# Designing a minibinder against ribonuclease VapC, one replacement at a time

The target is a bacterial ribonuclease, VapC: MNVVDSSGWIEYLSGGPNVAFFSEPIEDVDSLLVPTLSLFEVYRHLLRHGGKAHALTIVAAMRQGRIVDLDDRLALDAAELSVATRLALAASMLLATARAHGAMFWTQDADFEGIEGVRLKRKP

The starting minibinder has 63 residues: MDNEEEYRRLVEELEEYADGGPGAPLARAVLAIIENTGDYEYSDENVELLKQAVRQIRIIRRR

Modelled complex:
Amino acid sequence: MNVVDSSGWIEYLSGGPNVAFFSEPIEDVDSLLVPTLSLFEVYRHLLRHGGKAHALTIVAAMRQGRIVDLDDRLALDAAELSVATRLALAASMLLATARAHGAMFWTQDADFEGIEGVRLKRKP
Amino acid sequence: MDNEEEYRRLVEELEEYADGGPGAPLARAVLAIIENTGDYEYSDENVELLKQAVRQIRIIRRR
């Protein structure tokens, strides 16, 4: 099972330098977990930089993975994780989701360096 | 009929992408969306949606 950081989704969609790294988890939809927070962040980004119709097609593609709600237990787990790792709100929520499902977390954010259960490829 | 010809070419390309490889999930999603629309099939809006999807997948595949 895999969870992809919101910036990893944007990298994949933009064809950026790390597109191949993020292609692996994104295109394996049977193993893909999609937190609702990732839907929010990706959709908001696309609305800011493009049209709604296109943004909705991307959301439809994301929904081919398994959508994971951010419930109260997960919020508390993410808060503890945030304190322990000093990760920001969104980062800690996504990582906590991955951990709750035993999933690998894929990111290009250097703030995750050294964190267990993370596949990291830094931005060039 | 320019829209109809362009629509058919774009759908054919998306169907190839939907068979597998990079961008297949996006191709499947867009094909499902246009199939379920109630609008005129060869409208400018539908053709533009297909163009954007093909462009996006070509970016993902690095052409």

The site on VapC is mostly helical. One stretch runs from Y12 to V29, including a loop at G15 to P17 and the acidic E27. The other runs from H54 to Q64, where nonpolar I58, A60 and A61 lie among polar side chains.

All structures here are modeled, and every statement about binding is a prediction drawn from those models, with nothing measured. Each round makes one replacement in the best binder so far, called the reference. The first reference is the starting design, which has no reliable placement on VapC.

## Round 1: L26R

L26R, in the binder's second helix, comes out behind in the prediction. A hydrophobic side chain becomes long and charged, but neither version docks convincingly, so the loss cannot be traced to a contact.

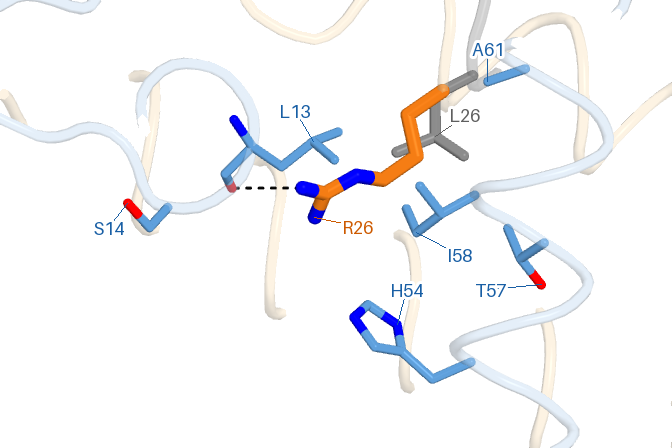
L26R is shown near target L13, I58 and A61, with the old side chain gray, the new one orange and target residues blue. These views use one predicted model apiece and draw its polar contacts as dashes; the description keeps to bonds found in a majority of the models.

## Round 2: A29T

A29T, a turn further along that helix, is predicted to weaken binding. Threonine is bulkier than alanine and its beta-branching suits helices less well. Either could matter, though the binder's placement remains uncertain.

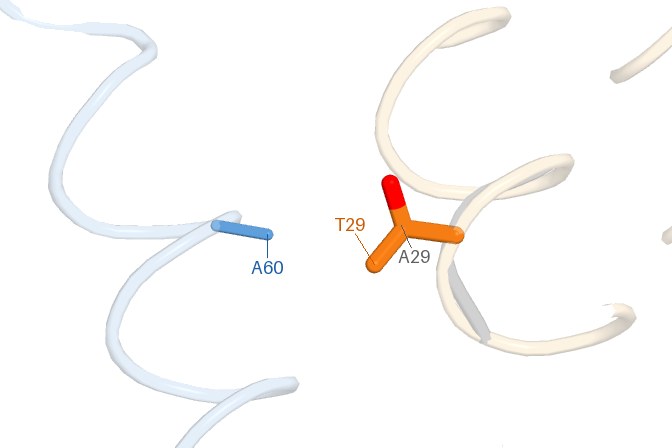
A29T appears beside target A60, with the old binder laid onto the new pose.

## Round 3: Q56L

In the binder's third helix, Q56L is predicted to be harmful. Leucine gives up glutamine's ability to donate and accept side-chain hydrogen bonds, but neither model is trustworthy enough to identify a lost partner.

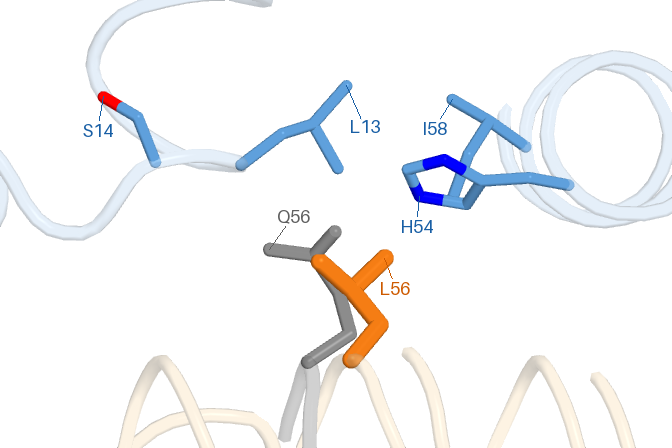
Q56L is shown with target L13, S14, H54 and I58.

## Round 4: P25D

The prediction puts P25D behind the reference. Near the start of the binder's second helix, a rigid nonpolar ring gives way to a negative charge. With no dependable docking, the cause stays open.

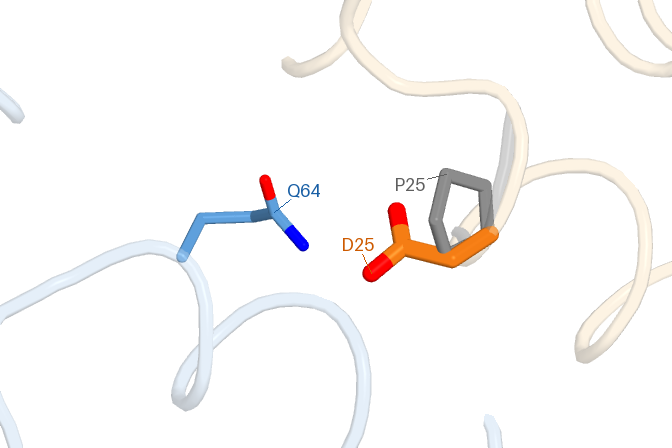
P25D appears near target Q64, with the old binder superimposed on the new pose.

## Round 5: I60R

I60R, late in the binder's third helix, is predicted to weaken binding. It removes a hydrophobic side chain from an already arginine-rich stretch. The models are too uncertain to say whether lost packing or extra charge matters.

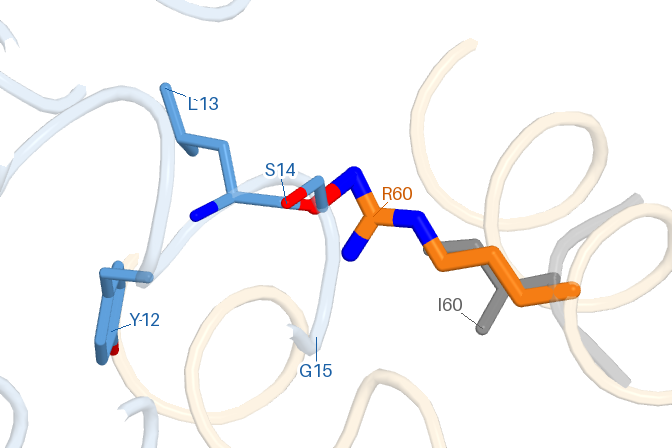
I60R is shown by target Y12 to G15, with the old binder laid onto the new pose.

## Round 6: L26Q

L26Q comes out behind in the prediction, so the starting design remains the reference. There are still no reliable contacts to read. However, both a charged and a neutral polar replacement have now lost here, suggesting that binder position 26 prefers a hydrophobic side chain.

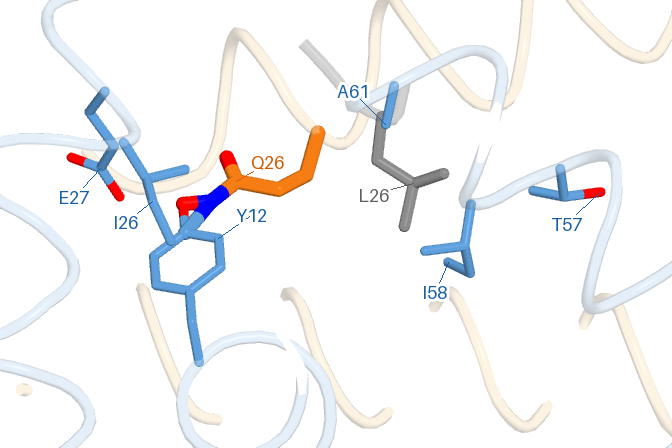
L26Q is drawn with target residues including Y12, I58 and A61.

## Round 7: P22R

P22R is predicted to strengthen binding by a large margin and becomes the new reference. The binder now has a credible placement, in which R22, on the loop before its second helix, rests against target V19, A20 and E27.

Arginine's long hydrocarbon stem can cover small nonpolar residues, while its positive tip suits the neighborhood of a glutamate. Removing proline may also let the loop take a better shape. Both are inferences, since P22 has no dependable contacts for comparison.

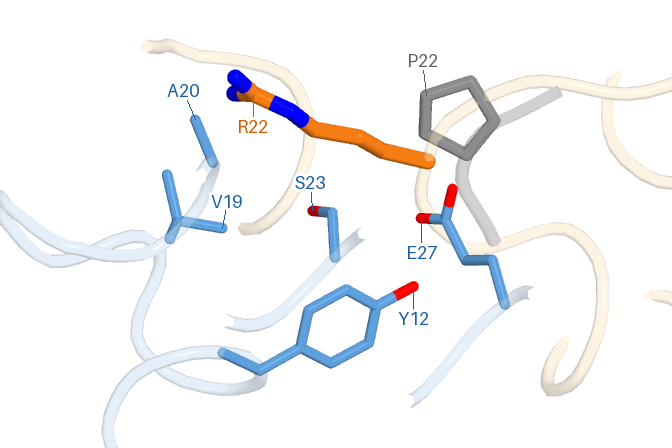
P22R is shown with target Y12, V19, A20, S23 and E27.

## Round 8: D19K

D19K, in the binder's first helix, is predicted to be harmless but brings no gain, so D19 stays. Neither side chain makes lasting contact with VapC, which may be why reversing the charge matters so little. Elsewhere, hydrogen bonds from the binder's G23 backbone to target E27 and from binder R28 to target Q64 disappear without an evident net cost.

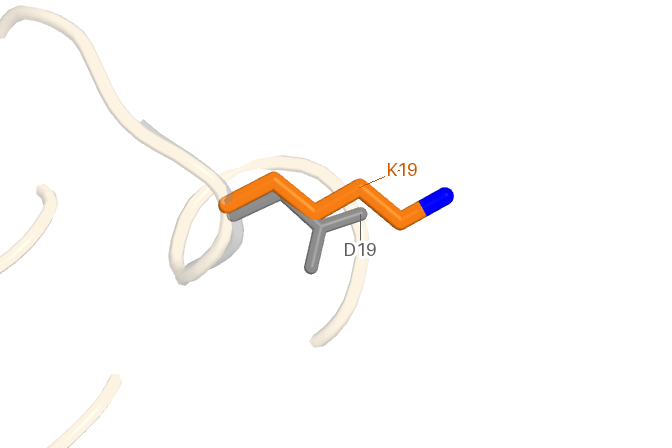
D19K is shown with no target residue close enough to draw.

## Round 9: Q52T

Predicted binding weakens with Q52T, in the binder's third helix. Both side chains lie against target H54, so a change of partner is not the explanation. The shorter, branched threonine may fit the histidine less well or favor the helix less than glutamine does.

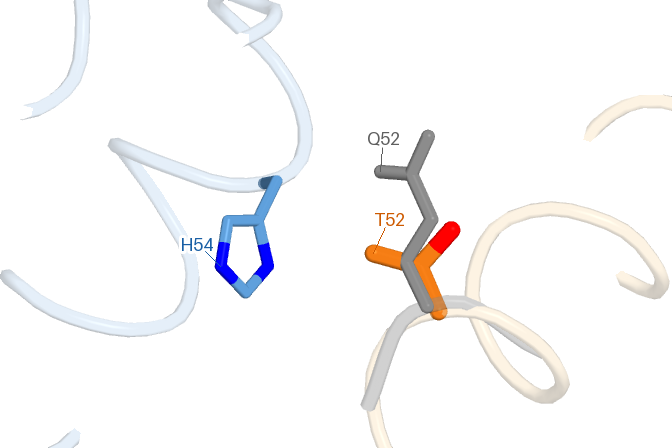
Q52T appears beside target H54.

## Round 10: I59D

I59D comes out far behind in the prediction. In the reference, I59 on the binder's third helix leans on target S14, whereas with aspartate the whole binder loses its reliable placement. A short carboxylate is costly to pull out of water, and it may be poorly accommodated so close to the target's surface.

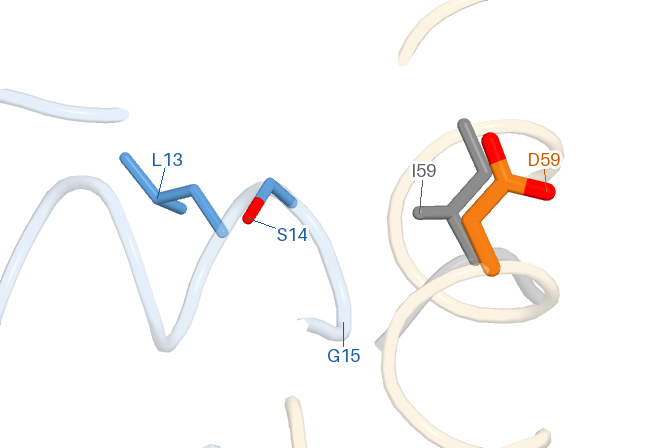
I59D is shown near target L13, S14 and G15, with the variant laid onto the earlier design's pose.

## Round 11: V30A

V30A, in the binder's second helix, is predicted to be helpful and joins P22R in the reference. Valine and alanine both only graze target T57. Meanwhile, binder L26 loses contact with target T57, and binder L49 loses its packing against target A53 and T57.

These contacts do not explain the gain. Alanine may stabilize the helix, or its smaller size may let the surfaces settle together more comfortably.

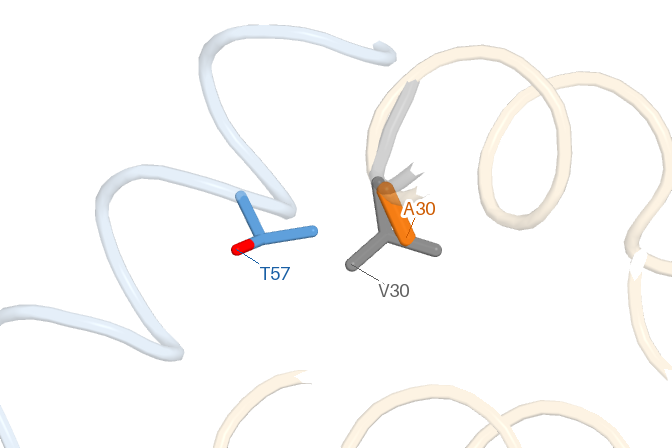
V30A is drawn next to target T57.

## Round 12: L26I

L26I comes out ahead in the prediction and is carried forward with P22R/V30A. Leucine touches target I58 and A61, while isoleucine keeps only I58, so the benefit may come from a better fit of shapes. Together with the arginine and glutamine results on the starting design, this points to a nonpolar position where branching matters.

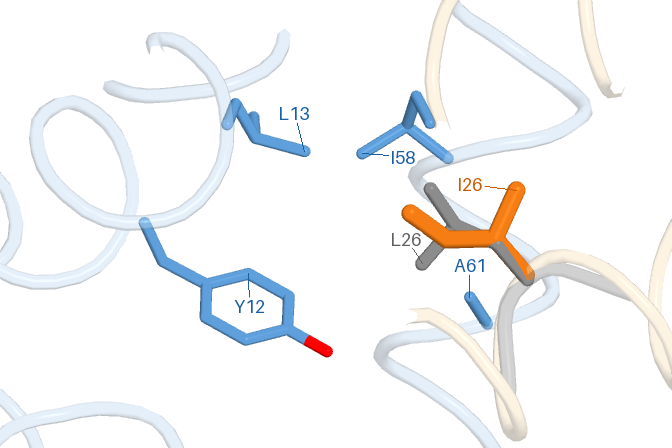
L26I is shown among target Y12, L13, I58 and A61.

## Round 13: I59R

I59R finishes about level with the reference in the prediction and is not kept. Arginine rests on target S14 just as isoleucine does. Binder position 59 therefore seems to tolerate a charge, which suggests that aspartate's problem is its negative sign, its short reach or both.

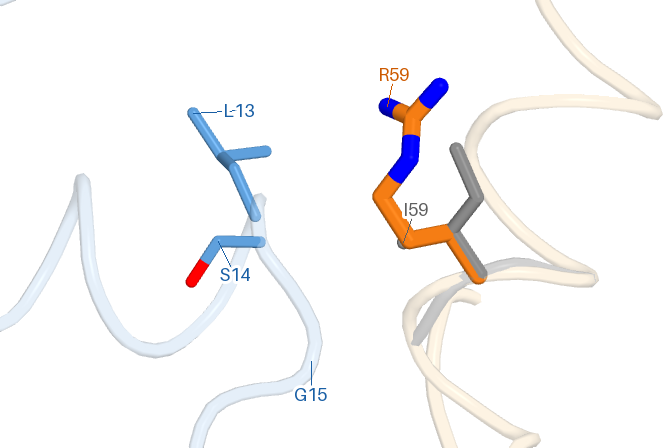
I59R appears with target L13, S14 and G15.

## Round 14: P25I

P25I leaves predicted binding about the same, and proline stays. Binder P25 touches target E27 and V29 and makes a backbone hydrogen bond to Q64. Isoleucine retains these, reaches target Y12, I26 and A61, and adds a backbone hydrogen bond to E27. The wider footprint earns nothing overall, perhaps because proline's rigidity at the start of the helix is worth about as much.

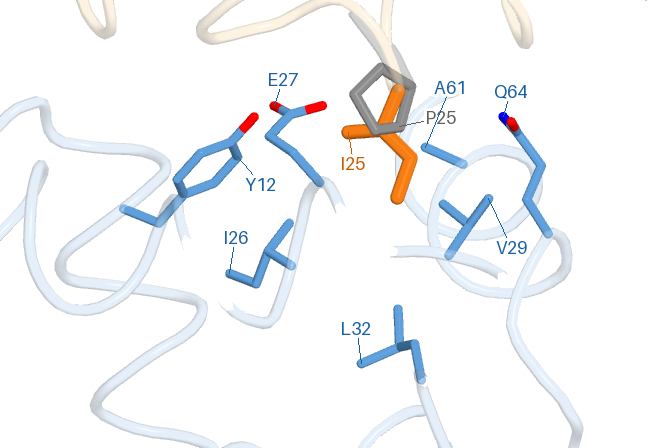
P25I is shown with target residues including Y12, I26, E27, V29, A61 and Q64.

## Round 15: L49V

In the binder's third helix, L49V is predicted to be harmless, with no advantage to carry forward. Both side chains merely brush target T57, so shortening this peripheral residue probably gives up little.

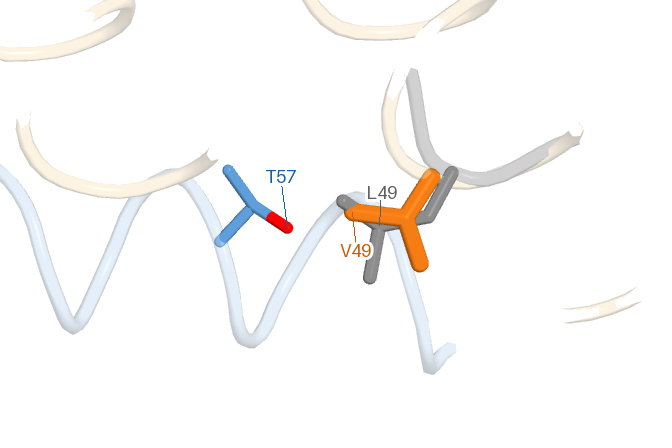
L49V is drawn near target T57.

## Round 16: I59K

The prediction rates I59K about even with the reference, which keeps I59. Lysine preserves the contact with target S14. Like arginine, it carries a positive charge on a hydrocarbon stem that could stand in for isoleucine, something aspartate lacks.

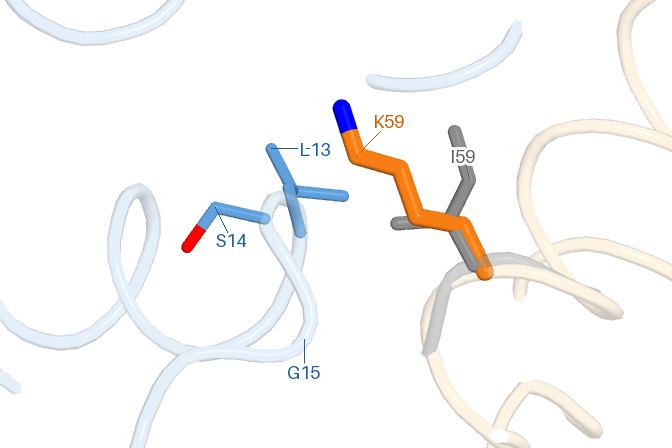
I59K is shown beside target L13, S14 and G15.

## Round 17: I33N

I33N, in the binder's second helix, is predicted to be harmful. Isoleucine's packing against target T57 is exchanged for a hydrogen bond to the same residue. That bond must compete with water, and it probably fails to repay the lost nonpolar contact. Asparagine is also a poorer helix former.

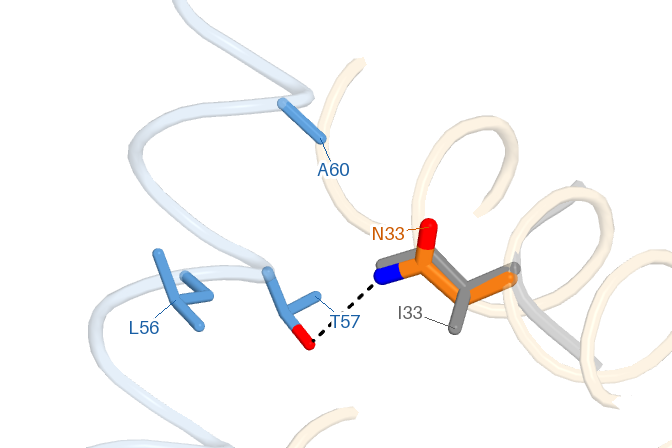
I33N appears with target L56, T57 and A60.

## Round 18: A29V

A29V is predicted to weaken binding, leaving the reference unchanged. Binder A29 sits against target A60 and A61, and valine extends that contact to Q64. Binder Q56 gains contact with target I58, while binder R28 loses its hydrogen bond to target Q64.

That bond also disappears in round 8 without a net penalty, so it is unlikely to be the whole story. Since threonine and valine both lose here, the simpler inference is that a larger, beta-branched side chain suits this spot poorly.

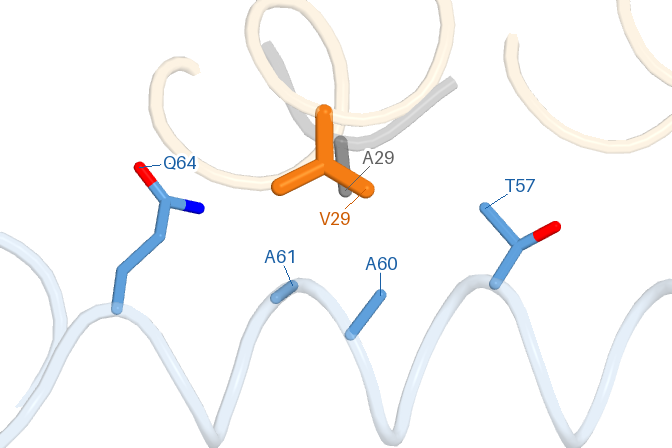
A29V is shown with target T57, A60, A61 and Q64.

## The final design

The best design overall is P22R/L26I/V30A. It comes out far ahead of the start in the prediction and has a confidently modeled interface, with P22R providing the largest step.

Its sequence is: MDNEEEYRRLVEELEEYADGGRGAPIARAALAIIENTGDYEYSDENVELLKQAVRQIRIIRRR

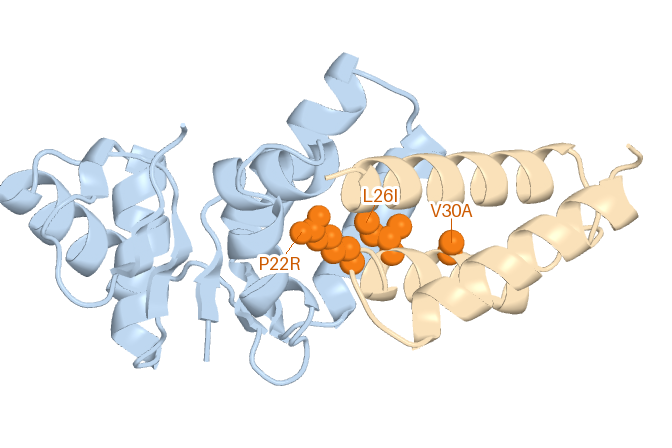
The final complex shows VapC in pale blue and the binder in pale orange, with the side chains of P22R/L26I/V30A as orange spheres.

## What VapC wants from a binder

In the binder's loop, the predictions favor arginine at 22 against target V19 and A20, followed by G23, whose backbone hydrogen bonds to target Y12 and E27. On the second helix they favor a compact nonpolar face: isoleucine at 26 against target I58, alanine at 29 against A60 and A61, and isoleucine at 33 against T57, with alanine at 30 alongside. Binder position 25 accepts proline or isoleucine, either of which hydrogen bonds through its backbone to target Q64.

On the third helix, the models favor glutamines at 52 and 56. Both meet target H54, and Q56 hydrogen bonds to it and to the backbone of target L13. Binder I60 supplies hydrophobic contact with target Y12 and L13, while position 59 takes isoleucine, arginine or lysine against target S14. The binder's terminal R63 hydrogen bonds to the backbone of target G15 and G16, though no replacement tests its importance.

The predictions argue against aspartate at binder position 25 and especially at 59, polar replacements at 26, 33 and 60, beta-branched residues at 29, threonine at 52 and leucine at 56. They favor side chains whose size and chemistry suit the local surface, and an added contact or hydrogen bond alone is no assurance of stronger predicted binding.